Biochemist: A phenylalanine on a loop stands out at this site on the target, a STAS domain-containing protein from Streptomycetaceae.

The target sequence is: MTLSDRFRSRPAPPPVLAPQGEFDLNTLAPLEAEIEAAIAQRCGVVLDASNITFADSTFLRLVLATHHRTDLRIAAPSPAVSRLFHIVGANAVLRLFPTLEDALAH

The starting design, a 94-residue minibinder, is: HWKRRLATFKDPQDRLYYWYLVGVAPFDRAKRGFSPTAQAVFRAIASAIKDEIKRNSGRPFEESAAETRARLEAARPRLSDRYFRAFKEILFGE

In silico complex, binder last:
Amino acid sequence: MTLSDRFRSRPAPPPVLAPQGEFDLNTLAPLEAEIEAAIAQRCGVVLDASNITFADSTFLRLVLATHHRTDLRIAAPSPAVSRLFHIVGANAVLRLFPTLEDALAH
Amino acid sequence: HWKRRLATFKDPQDRLYYWYLVGVAPFDRAKRGFSPTAQAVFRAIASAIKDEIKRNSGRPFEESAAETRARLEAARPRLSDRYFRAFKEILFGE
């Protein structure tokens, strides 16, 4: 990368992941793989959590680990995810956005 | 202690979910050294609580706890006295 490219390049938009359904130890692996691929793009990651119907501590651990590895933005958390984050206090640590549009504007 | 924290949740669904996350799910794992039968019993109890969380009924937490206790009592013939007492302590602090 030339010096000129550094000053003229725009950051690529972060990948958006929109997992659906339940997430626990038995169902987490495909999401883990998507997150790994997204981290490799080095543009942050946006997680659209609006269609997650259940999540447990294995999902929470993955999300917290991702937060420490990249710029993770969590958009439109479903009632289940919002409840999980609230009862464990993760909402004080994670970057939560009420809509996907809001998450992408940063 | 998690039991005192549990009592602070006013929303019965929050209380049920918290109970599952801190008091139930950590013990629904093979690494606890339970026998296969005891593990199957505990897993069935944990699954029933998880299914209730997914239903999001909002019923009083005490009803959920009573159903869980009834499931444990019904499983008593399949458990040693030691496992039965351990499960009571894990689930209810007794």
């Amino acid at each position: 990368m030339t010096l000129s490219d550094r000053f003229r390049s725009r950051p690529a938009p972060p990948p958006v992941l929109a997992p659906q359904g339940e997430f626990d130890l038995n169902t987490l692996a495909p999401l883990e793989a998507e997150i790994e691929a997204a981290i490799a793009q080095r543009c942050g990651v946006v997680l659209d959590a609006s269609n997650i119907t259940f999540a447990d501590s294995t999902f929470l651990r993955l999300v917290l680990a991702t937060h420490h590895r990249t710029d993770l933005r969590i958009a439109a958390p479903s009632p289940a995810v919002s409840r999980l984050f609230h009862i464990v206090g993760a909402n004080a640590v994670l970057r939560l956005f009420p809509t996907l549009e809001d998450a992408l504007a940063h | 202690h998690w039991k005192r924290r549990l009592a602070t949740f006013k929303d019965p669904q929050d209380r049920l979910y918290y109970w599952y996350l801190v008091g139930v799910a950590p013990f629904d794992r093979a690494k606890r050294g339970f026998s296969p039968t005891a593990q199957a019993v505990f897993r069935a109890i944990a699954s029933a609580i998880k299914d209730e969380i997914k239903r999001n009924s909002g019923r009083p937490f005490e009803e959920s706890a009573a159903e869980t206790r009834a499931r444990l009592e019904a499983a008593r013939p399949r458990l040693s006295d030691r496992y039965f007492r351990a499960f009571k302590e894990i689930l209810f602090g007794e």

Structural biologist: Every structure and every effect on binding we discuss is computed, not measured. That phenylalanine is the target's F54. The site also includes acidic loop residues E22, D24 and D56, and a helix carrying R83, L84 and I87.

Biochemist: Each candidate modifies the incumbent, the best design so far. Take R5V/Y17M. Binder R5 hydrogen-bonds to the backbone of target I87, while Y17 rests against F54, R83 and I87 and hydrogen-bonds to A55's backbone.

Structural biologist: It underperforms the start badly in silico, with no reliable binding pose. Neither new side chain can donate those hydrogen bonds, and methionine lacks tyrosine's ring, so either replacement could be responsible.

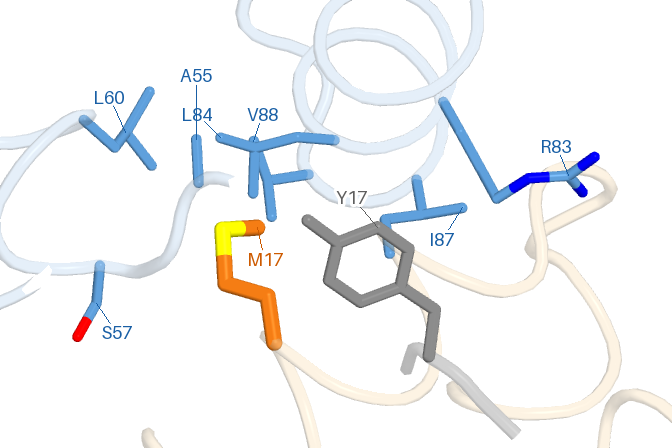
Y17M, overlaid on the earlier pose near target A55, R83 and I87, with the old side chain gray, the new one orange and target residues blue. In every panel, a dashed line is a polar contact in that particular model; only those that persist from model to model count as bonds in the text.

Biochemist: What about L21H/K54V? Binder L21 touches target D56, L84 and I87; binder K54 lies against target F54 and forms a salt bridge with E22.

Structural biologist: That underperforms by a wide margin, and its placement is uncertain. A polar ring may suit the greasy patch poorly, and valine cannot pair with glutamate.

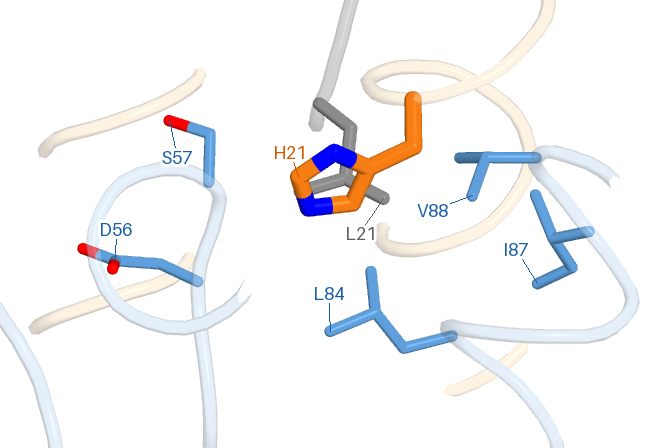
L21H beside target D56, L84 and I87.

Biochemist: And F9I/L21W? F9, on a binder loop, leans on target I87, as L21 does from helix 2.

Structural biologist: It greatly underperforms, yielding no convincing complex. Both replacements are hydrophobic, so shape may matter: tryptophan could crowd the site, and isoleucine could fall short of I87.

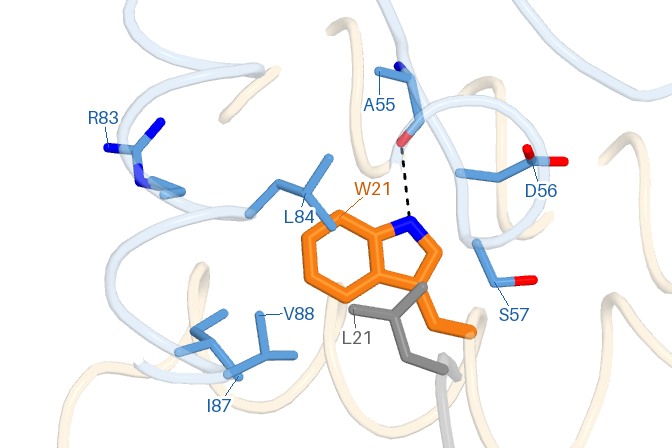
L21W among target D56, L84, I87 and V88.

Biochemist: F9Q/D14E changes that same loop contact along with binder D14, which pairs with target R83 and touches I87.

Structural biologist: The incumbent far outperforms it in silico. No dependable pose emerges. Glutamine may cover I87 poorly, or glutamate's extra carbon may misplace the charge.

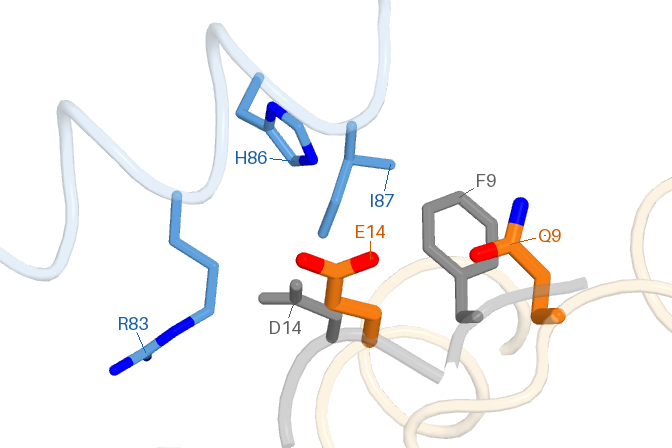
F9Q/D14E near target R83, H86 and I87.

Biochemist: How does Y17K/K54R fare? Both original binder residues touch target F54, and the lysine also pairs with E22.

Structural biologist: It underperforms severely and cannot be placed with confidence. Arginine preserves the charge, making the lost tyrosine ring my suspect, though the replacements aren't separated.

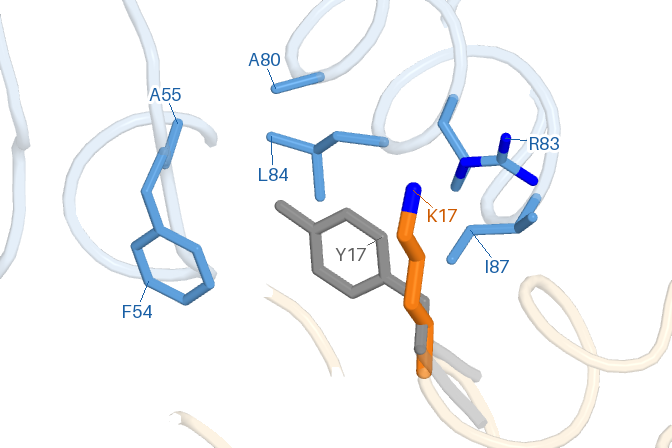
Y17K, overlaid on the earlier pose, with target F54, R83 and I87.

Biochemist: Y17E/R29L replaces the ring spanning target F54 and I87, plus binder R29, which sits near the similarly charged target R61.

Structural biologist: This candidate also underperforms heavily, without a credible pose. Any relief from repulsion apparently fails to compensate, perhaps because glutamate is costly to bury against nonpolar groups.

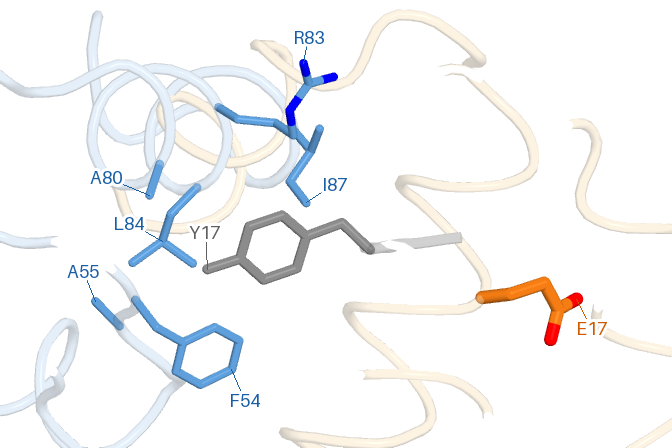
Y17E, overlaid on the earlier pose, with target F54, A55 and R83.

Biochemist: Then Y17F/L21K? The binder's tyrosine bonds to target A55's backbone, and its leucine meets D56, L84 and I87.

Structural biologist: It underperforms sharply in silico, leaving the arrangement unresolved. The ring survives, but losing its hydroxyl or putting a charge beside L84 and I87 could each hurt.

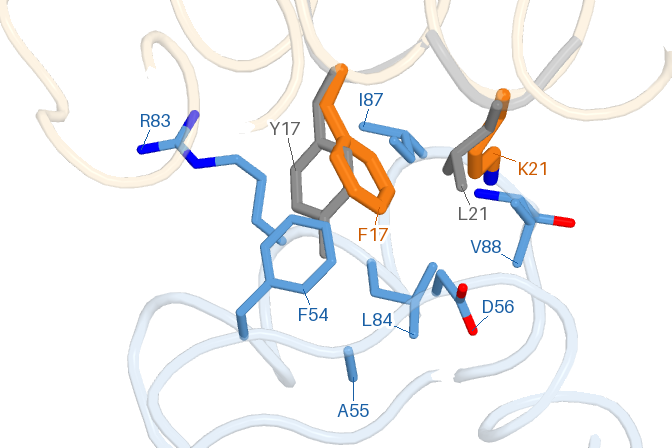
Y17F/L21K, overlaid on the earlier pose, with target A55, L84 and I87.

Biochemist: Consider R4E/Y18F. Binder R4, in helix 1, has no consistent target contact, and Y18, in helix 2, only grazes target I87.

Structural biologist: It far outperforms the start in silico and becomes the incumbent. E4 still has no regular partner, and F18 still grazes I87. Elsewhere, binder K50, K54 and S57 gain contacts with target E22, T53 and P79, respectively, and binder R29 no longer sits close to target R61. The replacements may subtly adjust the binder's seating, but their own contacts don't explain the gain.

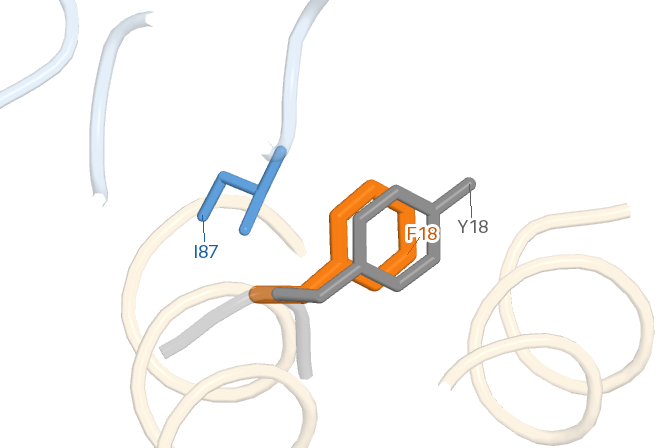
Y18F beside target I87.

Biochemist: On that background, what does N56D/S64V do? Neither binder residue, in a loop and helix 4 respectively, steadily touches the target.

Structural biologist: It substantially underperforms. The new aspartate brushes target R83, binder Y17 loses target L84, and the recently gained packing on E22 and T53 disappears. Binder R29 again approaches target R61. The damage seems indirect.

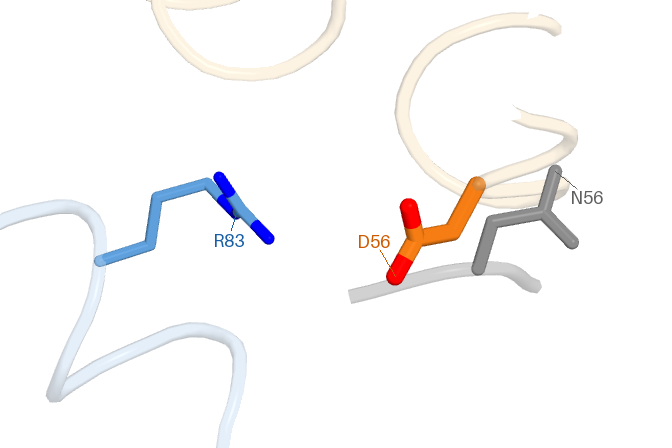
N56D near target R83.

Biochemist: And D14H/R29Q? Binder D14 pairs with target R83 and touches I87, while R29 skims target L25, D56 and S57.

Structural biologist: In silico, it underperforms by a long way. Binder H14 touches R83 without a salt bridge, and binder D11 loses its bridge to R83 too. Q29 hydrogen-bonds to target D56, probably too little to offset the lost charge pairing.

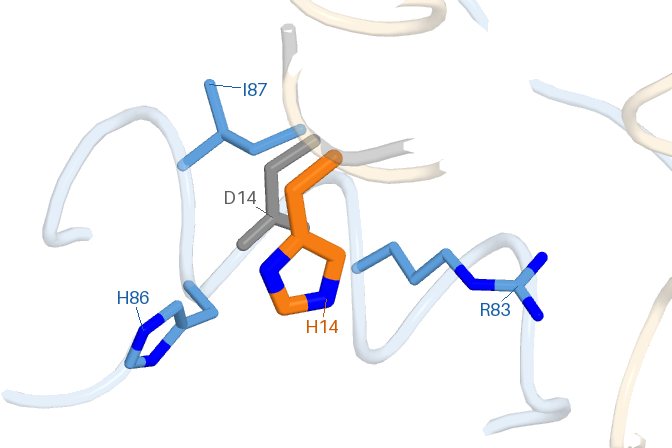
D14H with target R83, H86 and I87.

Biochemist: What of H1D/R5K? The binder's terminal H1 has no lasting target contact, and R5 bonds to target I87's backbone.

Structural biologist: It roughly ties with the incumbent, which stays. Neither new residue holds a target contact, suggesting that the arginine's hydrogen bond is dispensable here.

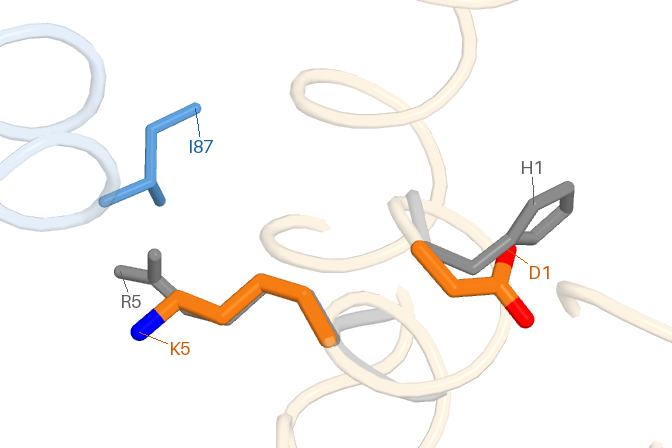
H1D/R5K with target I87.

Biochemist: D14R/L21K alters the binder aspartate paired with target R83 and the leucine against D56, L84 and I87.

Structural biologist: That underperforms drastically, and no trustworthy pose remains. Arginine probably repels R83, while lysine brings charge to a largely nonpolar patch. Either might suffice.

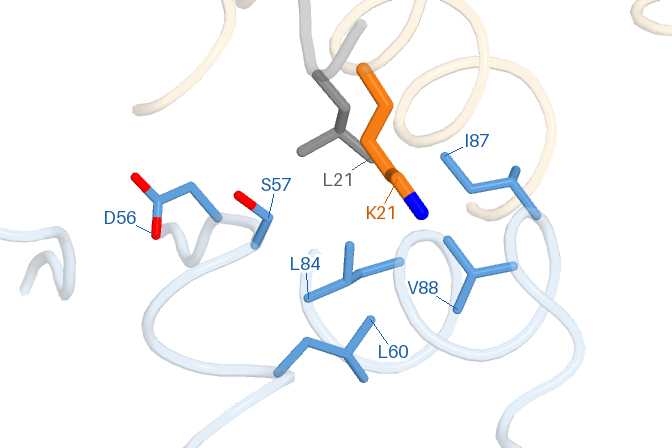
L21K, overlaid on the earlier pose, with target D56, L84 and I87.

Biochemist: How about R5N/I53E? Binder R5 bonds to target I87's backbone, and I53, in helix 3, sits against target F54.

Structural biologist: The incumbent outperforms it greatly in silico, and its position on the target is unclear. Since R5's bond appears expendable, I suspect the carboxylate beside F54, although asparagine may carry its own cost in helix 1.

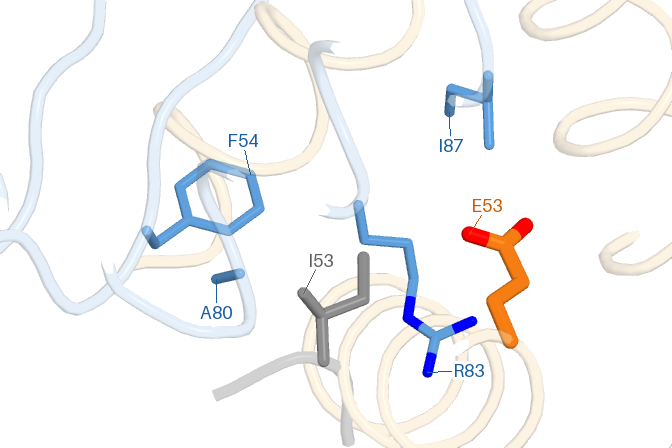
I53E, overlaid on the earlier pose, with target F54 and R83.

Biochemist: Now P26S/S47Q. Binder P26 is in helix 2 and S47 in helix 3, and neither consistently reaches the target.

Structural biologist: This candidate outperforms the incumbent by a large margin and takes its place. Q47 hydrogen-bonds to target N26. Binder Y20 gains packing and a hydrogen bond with target D56, and binder Q13 trades packing on R83 for a backbone hydrogen bond, although D11's bridge to R83 and K50's packing on E22 go. Glutamine's reach may help, and removing proline may regularize helix 2, but neither earns sole credit.

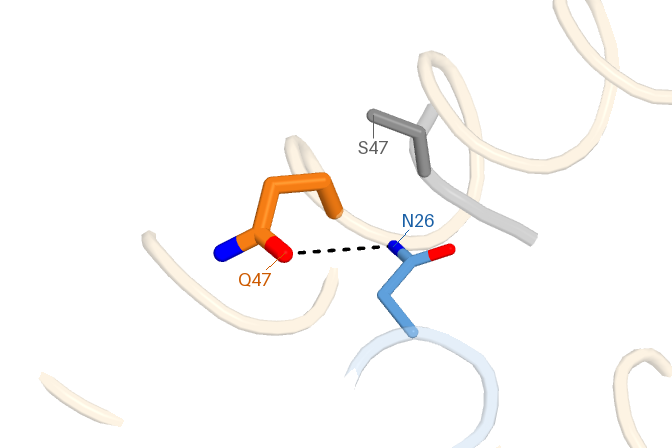
S47Q beside target N26, with the old binder overlaid on the new pose.

Biochemist: From there, A25L/A46M? Binder A25's backbone hydrogen-bonds to target S57, and A46 just brushes target L25.

Structural biologist: It underperforms in silico. The new leucine reaches target S57, T58 and R61, while methionine finds no steady partner. However, binder Y17 loses target F54, Y20 loses its bond to D56, and V24 loses target L25. Added bulk may lever established contacts apart.

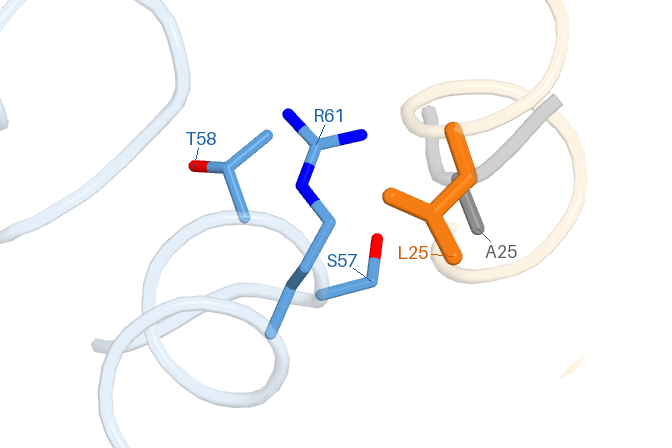
A25L with target S57, T58 and R61.

Biochemist: And L21D/R43W? Binder L21 now touches target D56, S57 and L84. R43, in helix 3, lies against target L25 and N26 and hydrogen-bonds to both.

Structural biologist: It underperforms severely, and the pose moves. Binder D21 hydrogen-bonds to target S57 but sits near the negative D56. W43 touches target D24 and N26 without arginine's hydrogen bonds, and binder V24, A25 and D28 lose contacts. Repulsion and lost bonding may both contribute.

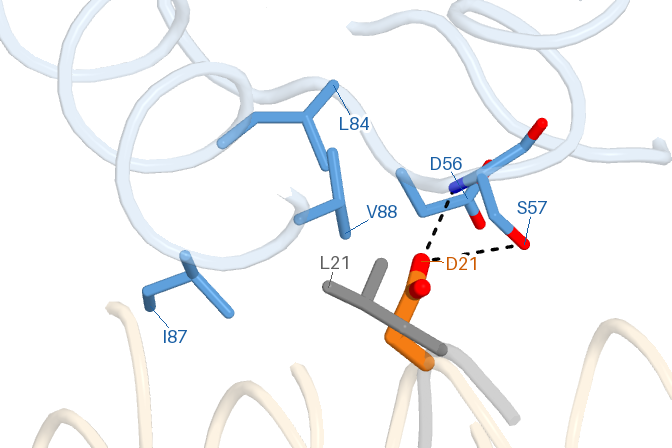
L21D among target D56, S57 and L84.

Biochemist: Which design comes out best overall?

Structural biologist: The one carrying R4E/Y18F/P26S/S47Q, which far outperforms the start in silico and has a confidently predicted interface.

Its sequence is: HWKERLATFKDPQDRLYFWYLVGVASFDRAKRGFSPTAQAVFRAIAQAIKDEIKRNSGRPFEESAAETRARLEAARPRLSDRYFRAFKEILFGE

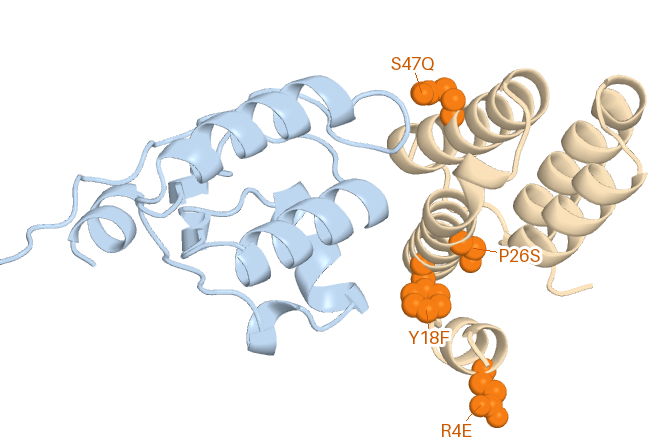
The whole final complex, with the target pale blue, the binder pale orange and side chains that differ from the start as orange spheres.

Biochemist: So what does this target want from a binder?

Structural biologist: The predictions favor aromatic and aliphatic cover over target F54, L84 and I87, supplied by binder F9, Y17, F18, Y20 and L21. Tyrosine at 17 and leucine at 21 look especially worth keeping, although each is only ever replaced alongside another residue.

Around that center, they favor complementary charges: binder D14 opposite target R83, D28 opposite R61, and K50 and K54 facing the acidic E22 and D24 patch. Long polar side chains, binder R43 and Q47, suit the target's L25 and N26 loop. Keep E4 with F18 and S26 with Q47, since their predicted benefits come as pairs.

The predictions argue against charges at binder positions 17, 21 and 53, against giving up aspartate at 14, and against extra bulk at 21 or at 25 and 46 together.